Minibinder design against a Micrarchaeota nucleotide modification associated domain

This site asks a binder to cover a spread of aromatic and aliphatic side chains while accommodating the positive charges and backbone polar groups among them. Burying nonpolar surface is generally favorable, but burying a polar group without a partner is costly. The target is a nucleotide modification associated domain-containing protein from unclassified Candidatus Micrarchaeota, and the binder is a helical, 76-residue minibinder.

Target sequence: MIVGNGRKKLYCKPAKSLPEKIRGIMFSGPSFTPLLFSFGRETGNGNAIHSFFCPPFTAVFADARKKVTEVMDVEPWWPWVTPSKPFKYLLEVPRGKNPFSKGDELSWE

Starting binder: SGEERRRKRGVREAVDRVAREEAERVRREDPRLAEIFLILAPHFLPLFQDDPDTDGEEAARLLRAIFARDERAARQ

Backbone model:
């Protein structure tokens, strides 16, 4: 699938199934294909992600309107990475390959 | 609904039990991996709970398979 912000595009795989969402990018090499998570509804501030067994990545958090609310660089082996705002979508992108910025409105099909 | 709340409680109880059991199983040989299992389980819990087709028995089965795969990969 292609995720875009109206100017730049990124090819991404969806994480749809439960095993895919649990696995995420764990045990992937540093050039992994960006992964898009879609959750059932916006999560609260208490929801966190982890980076155990992950390569370095950039986490792009977006709300239910697909607006980027936060962009974080994540190092491997972090037990708790907590965004400051609710999110419904998470895009995990190889470090240095993220074309999106806070405030971008994302689209995909 | 009461049925959905019971399912989610059963999932939480199963995930907590499996994480503790698997962490203890590996602790002597790999205390770091044991700690990782205990930290990973709460990250996986909402994913299991949000799947209406997953009960406690299925969550336990899946989590054991996930931890077995993680253990093998971590040792390569």
């Amino acid at each position: 699938m292609i995720v875009g912000n109206g100017r730049k595009k990124l090819y991404c795989k969806p994480a749809k199934s439960l095993p895919e969402k649990i696995r995420g990018i764990m045990f992937s090499g540093p050039s992994f294909t960006p992964l898009l998570f879609s959750f059932g509804r916006e999560t609260g501030n208490g929801n966190a992600i982890h980076s155990f067994f992950c390569p370095p990545f950039t986490a792009v958090f977006a709300d239910a309107r697909k607006k980027v609310t936060e962009v974080m660089d994540v190092e491997p082996w972090w037990p708790w990475v907590t965004p400051s705002k609710p999110f419904k979508y998470l895009l995990e992108v190889p470090r240095g390959k993220n074309p999106f910025s806070k405030g971008d409105e994302l689209s995909w099909e | 609904s009461g049925e959905e709340r019971r399912r989610k409680r059963g999932v939480r109880e199963a995930v907590d039990r499996v994480a503790r059991e698997e962490a203890e199983r590996v602790r002597r040989e790999d205390p770091r991996l044991a700690e990782i299992f205990l930290i990973l389980a709460p990250h996986f819990l909402p994913l299991f709970q949000d799947d209406p087709d997953t009960d406690g028995e299925e969550a336990a089965r899946l989590l054991r398979a996930i931890f077995a795969r993680d253990e093998r990969a971590a040792r390569q």

All structures and outcomes here are computed rather than measured, with each effect judged by comparing predicted interfaces. Every variant is built on the incumbent, the best design so far, and compared with it. Substitutions are always in the binder, and target residues are labelled as such.

The first variant is Ile39→Arg + Phe48→His + Arg69→Met + Ala74→Ile. Ile39 rests on target Phe52 and Pro79, Phe48 on target Leu18 and Ile22, and Ala74 on target Phe53, while Arg69 lies near the like charge of target Arg23. Predicted affinity falls sharply, and no reliable pose emerges. Placing a charge against the nonpolar partners of position 39 is one plausible cause.

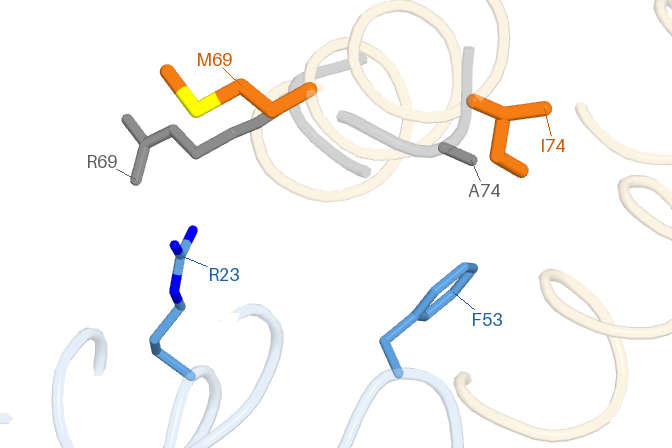
Arg69→Met and Ala74→Ile laid onto the earlier pose near target Arg23 and Phe53, with old side chains gray, new ones orange and target residues blue. The close-ups each come from a single predicted structure, whose polar contacts are dashed; some don't hold up in repeat predictions, and the text doesn't count them.

Leu40→Phe + Phe44→Ile + Ala73→Lys alters the contacts of Leu40 with target His50 and Phe52, Phe44 with target Ile22, and Ala73 with target Phe27. The variant ranks far lower and cannot be placed with confidence. Positions 40 and 44 stay hydrophobic, so their shape may matter, though the lysine could also be responsible.

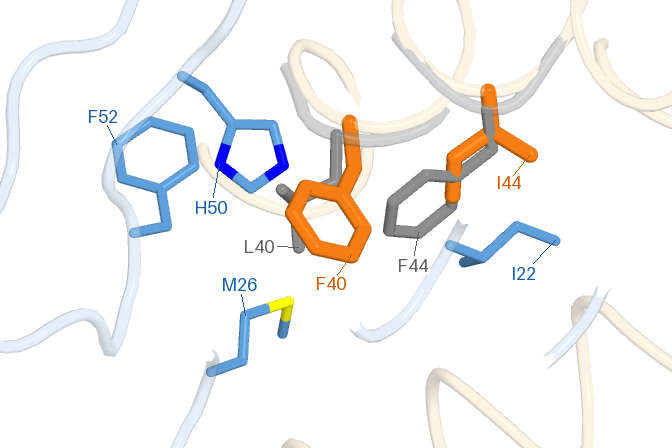
Leu40→Phe and Phe44→Ile with target Ile22, Met26, His50 and Phe52.

Next comes Ile39→Ser + Phe48→Leu + Asp70→Arg + Ala73→Val. Ile39 meets target Phe52 and Pro79, Phe48 covers target Leu18 and Ile22, and both Asp70 and Ala73 touch target Phe27. This design is predicted to bind more weakly. Leu48 and Val73 keep the same partners and Arg70 adds target Met26 and Phe53, but Ser39 no longer reaches target Pro79, which may account for the decline.

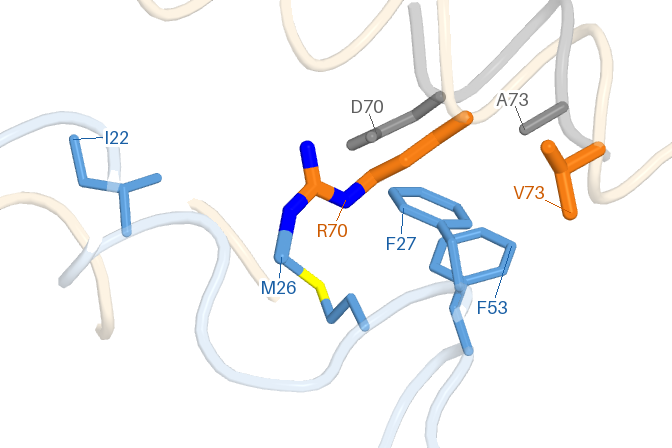
Asp70→Arg and Ala73→Val beside target Ile22, Met26, Phe27 and Phe53.

In Ile36→Leu + Leu47→Ala + Phe48→Trp + Ala74→Val, the outgoing Leu47 lies against target Lys21, Ile22 and Phe39, and Phe48 against target Leu18 and Ile22. Ile36 touches target Phe52 and shares target Phe53 with Ala74. Predicted affinity drops steeply, so the starting design remains the incumbent. The pose is uncertain, but alanine probably cannot fill the space that Leu47 occupies.

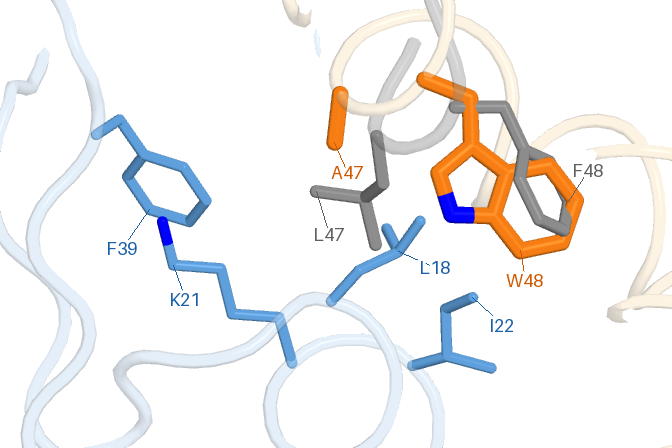
Leu47→Ala and Phe48→Trp overlaid on the earlier pose, with target Leu18, Lys21, Ile22 and Phe39.

Ile36→Thr + Pro42→Met + Leu62→Ile replaces an isoleucine on target Phe52 and Phe53, a proline on target Trp80, and a leucine that grazes target Leu18. The variant ranks higher and becomes the incumbent. Thr36 keeps target Phe52, Met42 keeps target Trp80, and Ile62 remains marginal. Binder Thr54 gains target Leu18, while target Phe53 passes from binder Ala74 to Asp70 and Ala73. Methionine may fit the indole better or regularize helix 2, but its effect is not isolated.

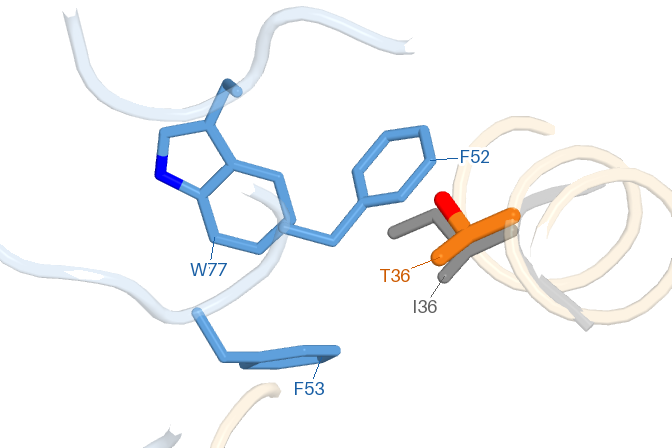
Ile36→Thr with target Phe52, Phe53 and Trp77.

Met42→Glu + Phe44→Gly + Phe48→Leu + Asp70→Glu involves the methionine on target Trp80, both phenylalanines on target Ile22, and the aspartate now on target Phe53. Predicted binding is much weaker, with no dependable model of the complex. Glycine removes a large side chain and tends to loosen helices, and glutamate may suit the tryptophan poorly.

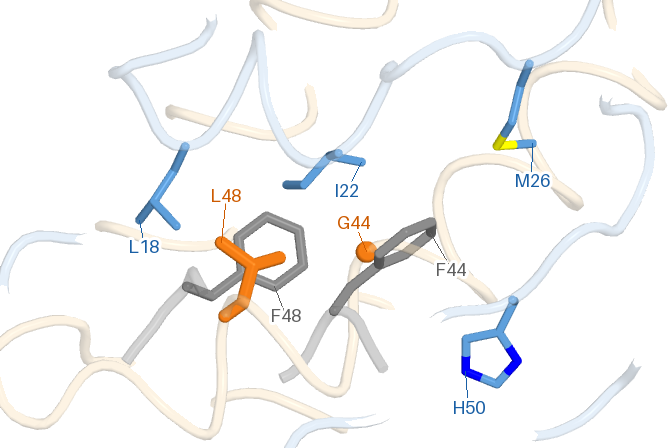
Phe48→Leu and Phe44→Gly near target Leu18, Ile22, Met26 and His50.

The next variant is His43→Asn + Ile66→Val + Ala73→Glu. His43 nestles among target Ala48, Ile49, His50 and Trp80 and hydrogen bonds to the target backbone at Ala48 and Pro79. Ile66 touches target Ile22, and Ala73 target Phe27 and Phe53. The combination ranks far lower. Asn43 keeps the bond to target Pro79 but loses target Ala48 and Ile49, Val66 holds its contact, and Glu73 only skims target Arg23 and Phe27. Poorer packing at 43 and 73 is a likely explanation.

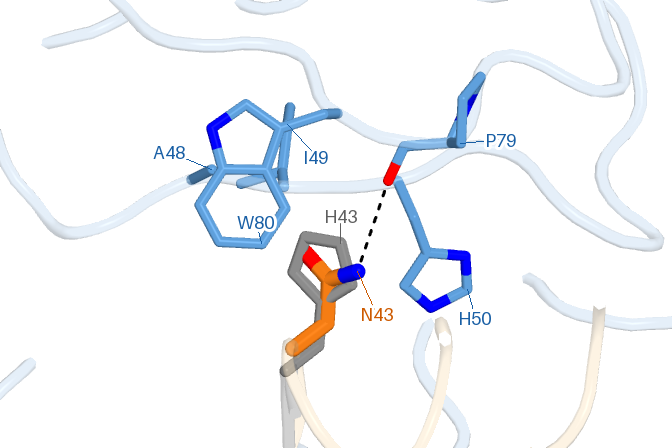
His43→Asn among target Ala48, Ile49, His50, Pro79 and Trp80.

Ile66→Met + Arg69→Met + Asp70→Phe is confined to helix 3, where Ile66 meets target Ile22, Arg69 lies on target Phe27 near target Arg23, and Asp70 meets target Phe53. Predicted affinity is essentially unchanged, and the incumbent stays. The methionines preserve the packing, and Phe70 spreads over target Met26, Phe27 and Phe53. Adding nonpolar contact and removing a like-charge pair bring no net gain here.

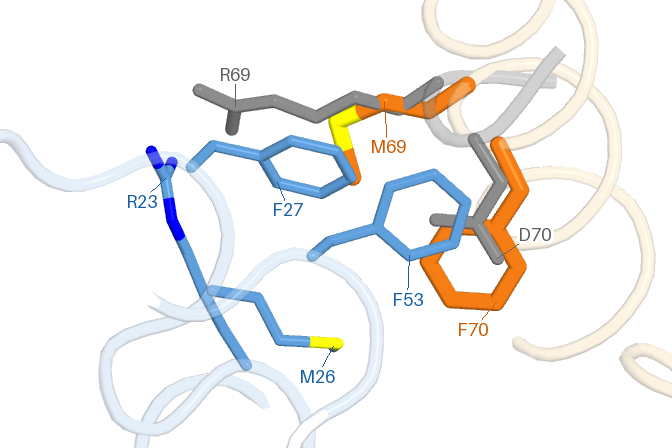
Asp70→Phe and Arg69→Met with target Arg23, Met26, Phe27 and Phe53.

Thr36→Tyr + Leu47→Pro + Ile66→Val changes the threonine on target Phe52, the leucine on target Lys21, Ile22 and Phe39, and the isoleucine on target Ile22. The result ranks far below the incumbent, and its placement is unresolved. Proline may distort helix 2 while giving up the leucine's packing, and tyrosine may be too bulky at 36.

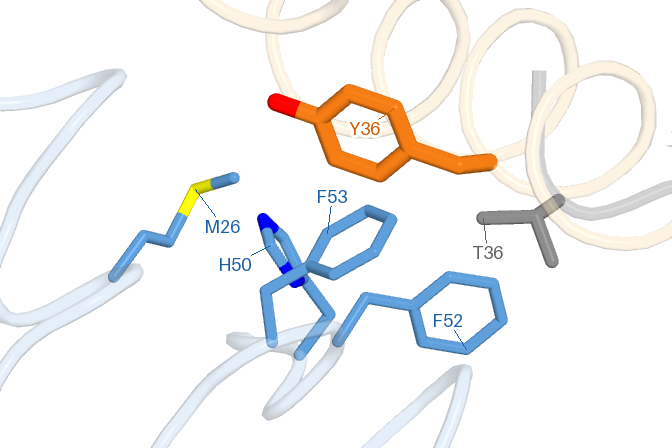
Thr36→Tyr beside target Met26, His50, Phe52 and Phe53.

In Ile39→Asn + Leu47→Val + Asp50→Trp + Ile66→Leu, the original Asp50 forms a salt bridge with target Arg41. Ile39 spans target Phe52, Pro79 and Trp80, Leu47 spans target Lys21, Ile22 and Phe39, and Ile66 touches target Ile22. Predicted affinity falls a long way. Asn39 retains only target Phe52 and Val47 only target Ile22, Leu66 shifts to target Met26, and Trp50 lies against target Arg41 without pairing its charge. The combined losses along helix 2 probably outweigh new packing by binder Ile62.

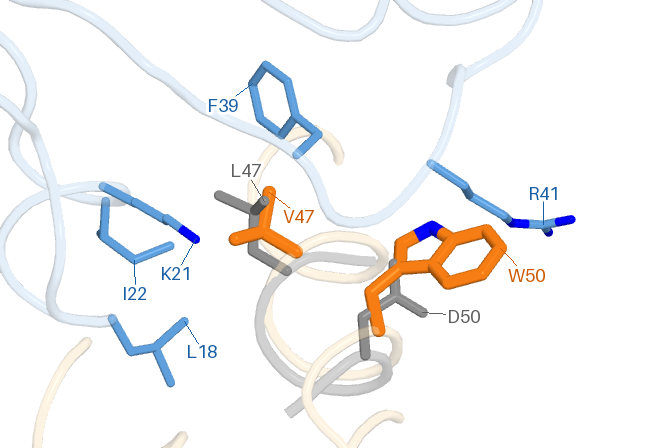
Leu47→Val and Asp50→Trp with target Leu18, Lys21, Ile22, Phe39 and Arg41.

Thr36→Leu + His43→Leu + Phe48→Tyr replaces the threonine on target Phe52, the histidine bonded to the target backbone, and the ring on target Leu18 and Ile22. It is predicted to bind far more weakly, and no trustworthy pose is found. A leucine side chain cannot make the hydrogen bonds of His43, which may be the main cost.

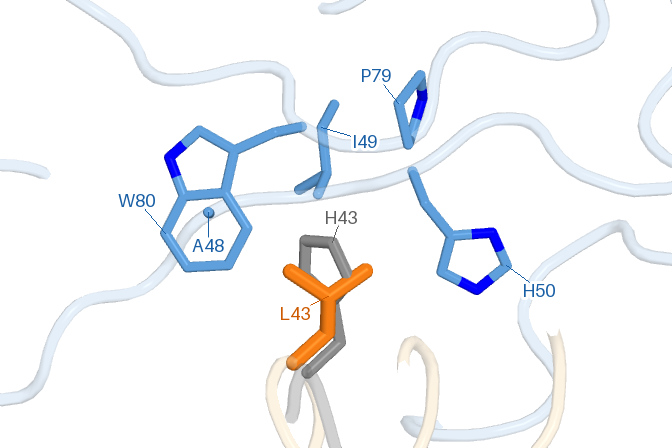
His43→Leu with target Ala48, Ile49, His50, Pro79 and Trp80.

Glu22→Ala + Phe48→Ala + Ile66→Gln + Asp70→Val follows. Binder Glu22 has no persistent target contact, whereas Phe48 covers target Leu18 and Ile22, Ile66 meets target Ile22, and Asp70 meets target Phe53. Predicted affinity rises, and all four substitutions are carried forward. Gln66 lies against target Ile22 and hydrogen bonds to its backbone, and Val70 gives target Phe53 a nonpolar neighbor. Ala48 only brushes target Leu18, but binder Phe44 and Ile62 now reach it. The smaller residue may let its neighbors settle closer, although any of the four could contribute.

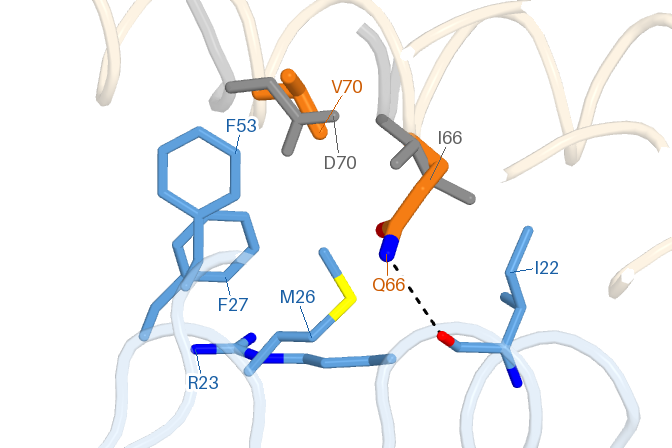
Ile66→Gln and Asp70→Val near target Ile22, Arg23, Met26, Phe27 and Phe53.

Thr36→Tyr + Gln66→Met + Val70→Tyr acts on the residues touching target Phe52, Ile22 and Phe53, respectively. The variant ranks much lower. Tyr36 adds target Trp77, Tyr70 adds target Met26 and Phe27, and Met66 gains target Met26 but lacks the backbone bond. Since methionine at 66 and an aromatic ring at 70 were tolerated together earlier, Tyr36 or the loss of glutamine's possible advantage are reasonable suspects.

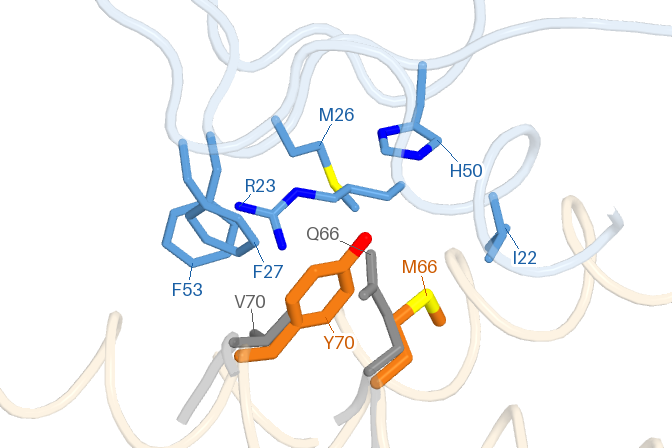
Gln66→Met and Val70→Tyr with target Ile22, Met26, Phe27 and Phe53.

With Ile62→Val + Leu63→Phe + Ala74→Gly, the residues replaced are an isoleucine on target Leu18 and Pro19, a leucine grazing target Ile22, and an alanine grazing target Phe53. The design ranks about level and is not adopted. Val62 keeps its partners and Phe63 engages target Ile22, while binder Gln66 loses its backbone bond. Either the changes offset one another or that bond contributes little.

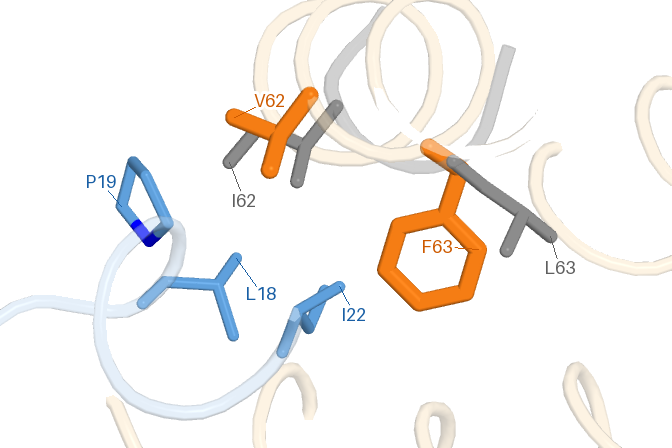
Ile62→Val and Leu63→Phe beside target Leu18, Pro19 and Ile22.

His43→Trp + Thr54→Phe + Gln66→Glu exchanges the histidine among target Ala48, Ile49, His50 and Trp80, a loop threonine on target Leu18, and the glutamine on target Ile22. Predicted affinity falls heavily. Trp43 leaves target His50, Pro79 and Trp80 for target Phe37, Phe39 and the Lys21 backbone, suggesting that it is too large for the histidine's niche. Phe54 keeps target Leu18, and a new salt bridge from Glu66 to target Arg23 does not rescue the variant.

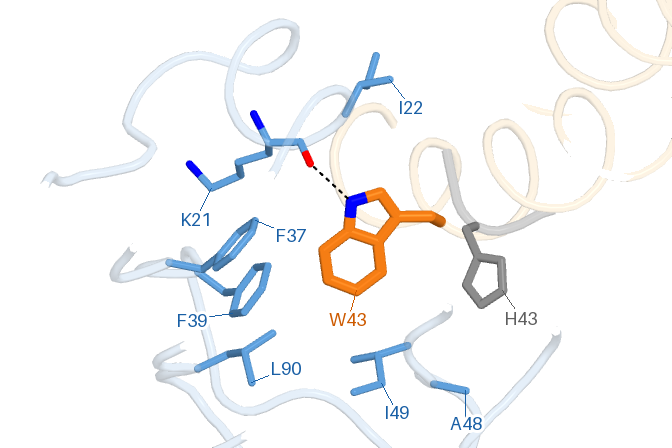
His43→Trp with target Lys21, Phe37, Phe39, Ala48 and Ile49.

In Leu47→Gly + Asp51→Trp + Ala73→Met, the leucine starts on target Lys21 and Phe39, the aspartate at the edge of target Leu18, and the alanine on target Phe27 and Phe53. Binding is predicted to be far weaker, without a well-defined pose. Removing the leucine side chain and crowding the target's rings at position 73 are both plausible causes.

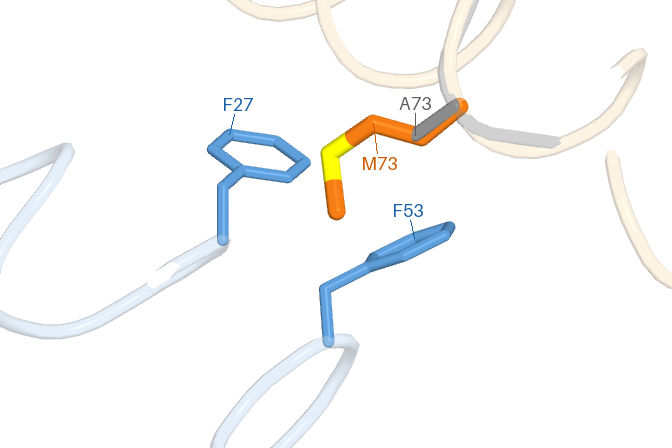
Ala73→Met laid onto the earlier pose, beside target Phe27 and Phe53.

Glu3→Pro + Phe37→Ile + Ala41→Gly changes residues in helices 1 and 2 that make no lasting contact with the target. The variant is predicted to bind more tightly and becomes the incumbent. The new residues also stay off the target. Elsewhere, Ile39 gains target Trp80, Leu47 regains target Ile22, and Ala48 replaces Phe44 on target Leu18. An adjustment within the binder's fold is possible, but the contacts do not establish a cause.

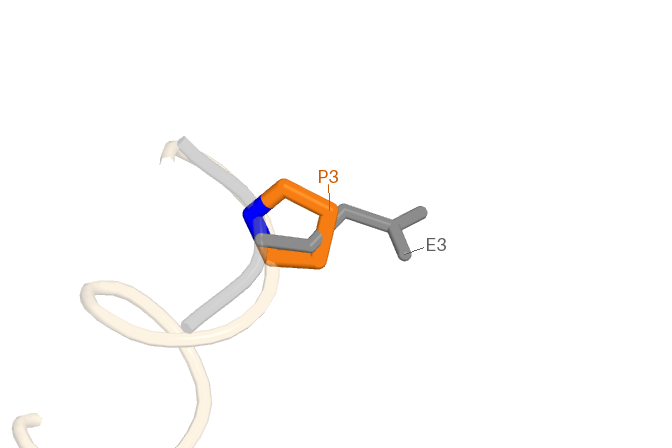
Glu3→Pro, with no target residue near enough to draw.

Leu40→Pro + Phe44→Leu + Asp50→Asn alters the leucine on target Met26, His50 and Phe52, the ring on target Ile22, and the salt bridge to target Arg41. It ranks far lower. Pro40 and Leu44 still touch their partners, but Asn50 loses the salt bridge, and binder Ile39 and Met42 both leave target Trp80. Proline may bend helix 2 enough to disturb that packing.

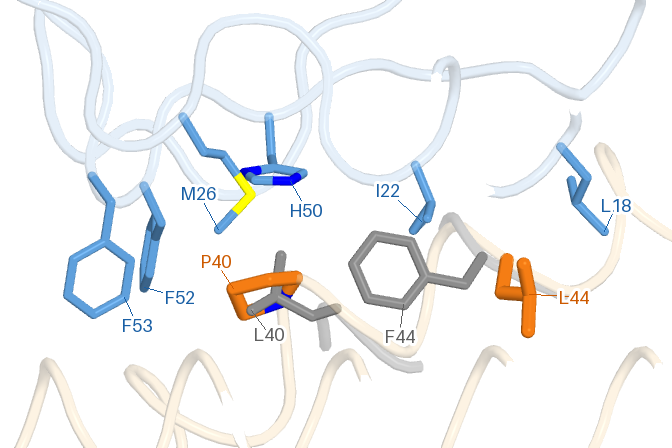
Leu40→Pro and Phe44→Leu with target Leu18, Ile22, Met26, His50, Phe52 and Phe53.

The best design overall ranks far higher than the start and has a confidently predicted interface. It carries Glu3→Pro + Glu22→Ala + Ile36→Thr + Phe37→Ile + Ala41→Gly + Pro42→Met + Phe48→Ala + Leu62→Ile + Ile66→Gln + Asp70→Val.

Final binder: SGPERRRKRGVREAVDRVAREAAERVRREDPRLAETILILGMHFLPLAQDDPDTDGEEAARILRAQFARVERAARQ

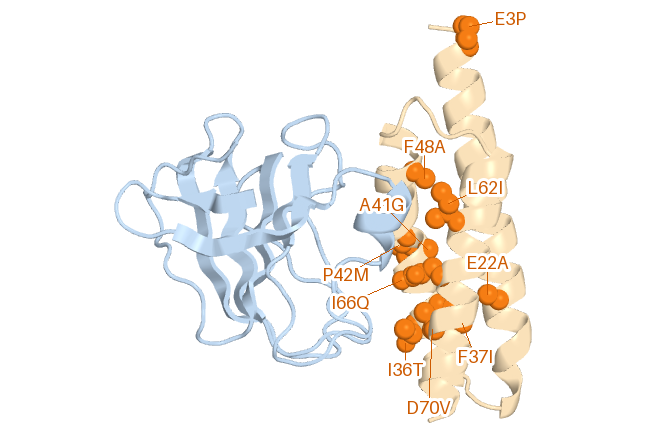
The final complex, with the target pale blue, the binder pale orange and side chains that differ from the start as orange spheres.

The predictions favor an interface carried by binder helix 2, although every variant combines substitutions and single-position preferences remain inferences. Ile39, Leu40 and Met42 supply nonpolar cover for the region around target His50, Phe52, Pro79 and Trp80, while Phe44 covers target Ile22 and Leu47 extends to target Lys21 and Phe39. His43 offers a compact ring that both packs and hydrogen bonds to the target backbone at Pro79, and Asp50 pairs its negative charge with target Arg41.

Around that core, the predictions favor modest side chains: Thr36 on target Phe52, Ala48 and Ile62 on target Leu18, Val70 on target Phe53, and Ala73 against target Phe27 and Phe53, with the neutral polar Gln66 beside target Ile22. They disfavor variants that make position 39 polar, shrink 44 or 47, replace His43 or Asp50, put proline at 40 or 47, put tyrosine at 36, or enlarge 73. Extra bulk on helix 3 adds contacts without raising predicted affinity, whereas substitutions away from the interface can raise it when the helix 2 core is kept.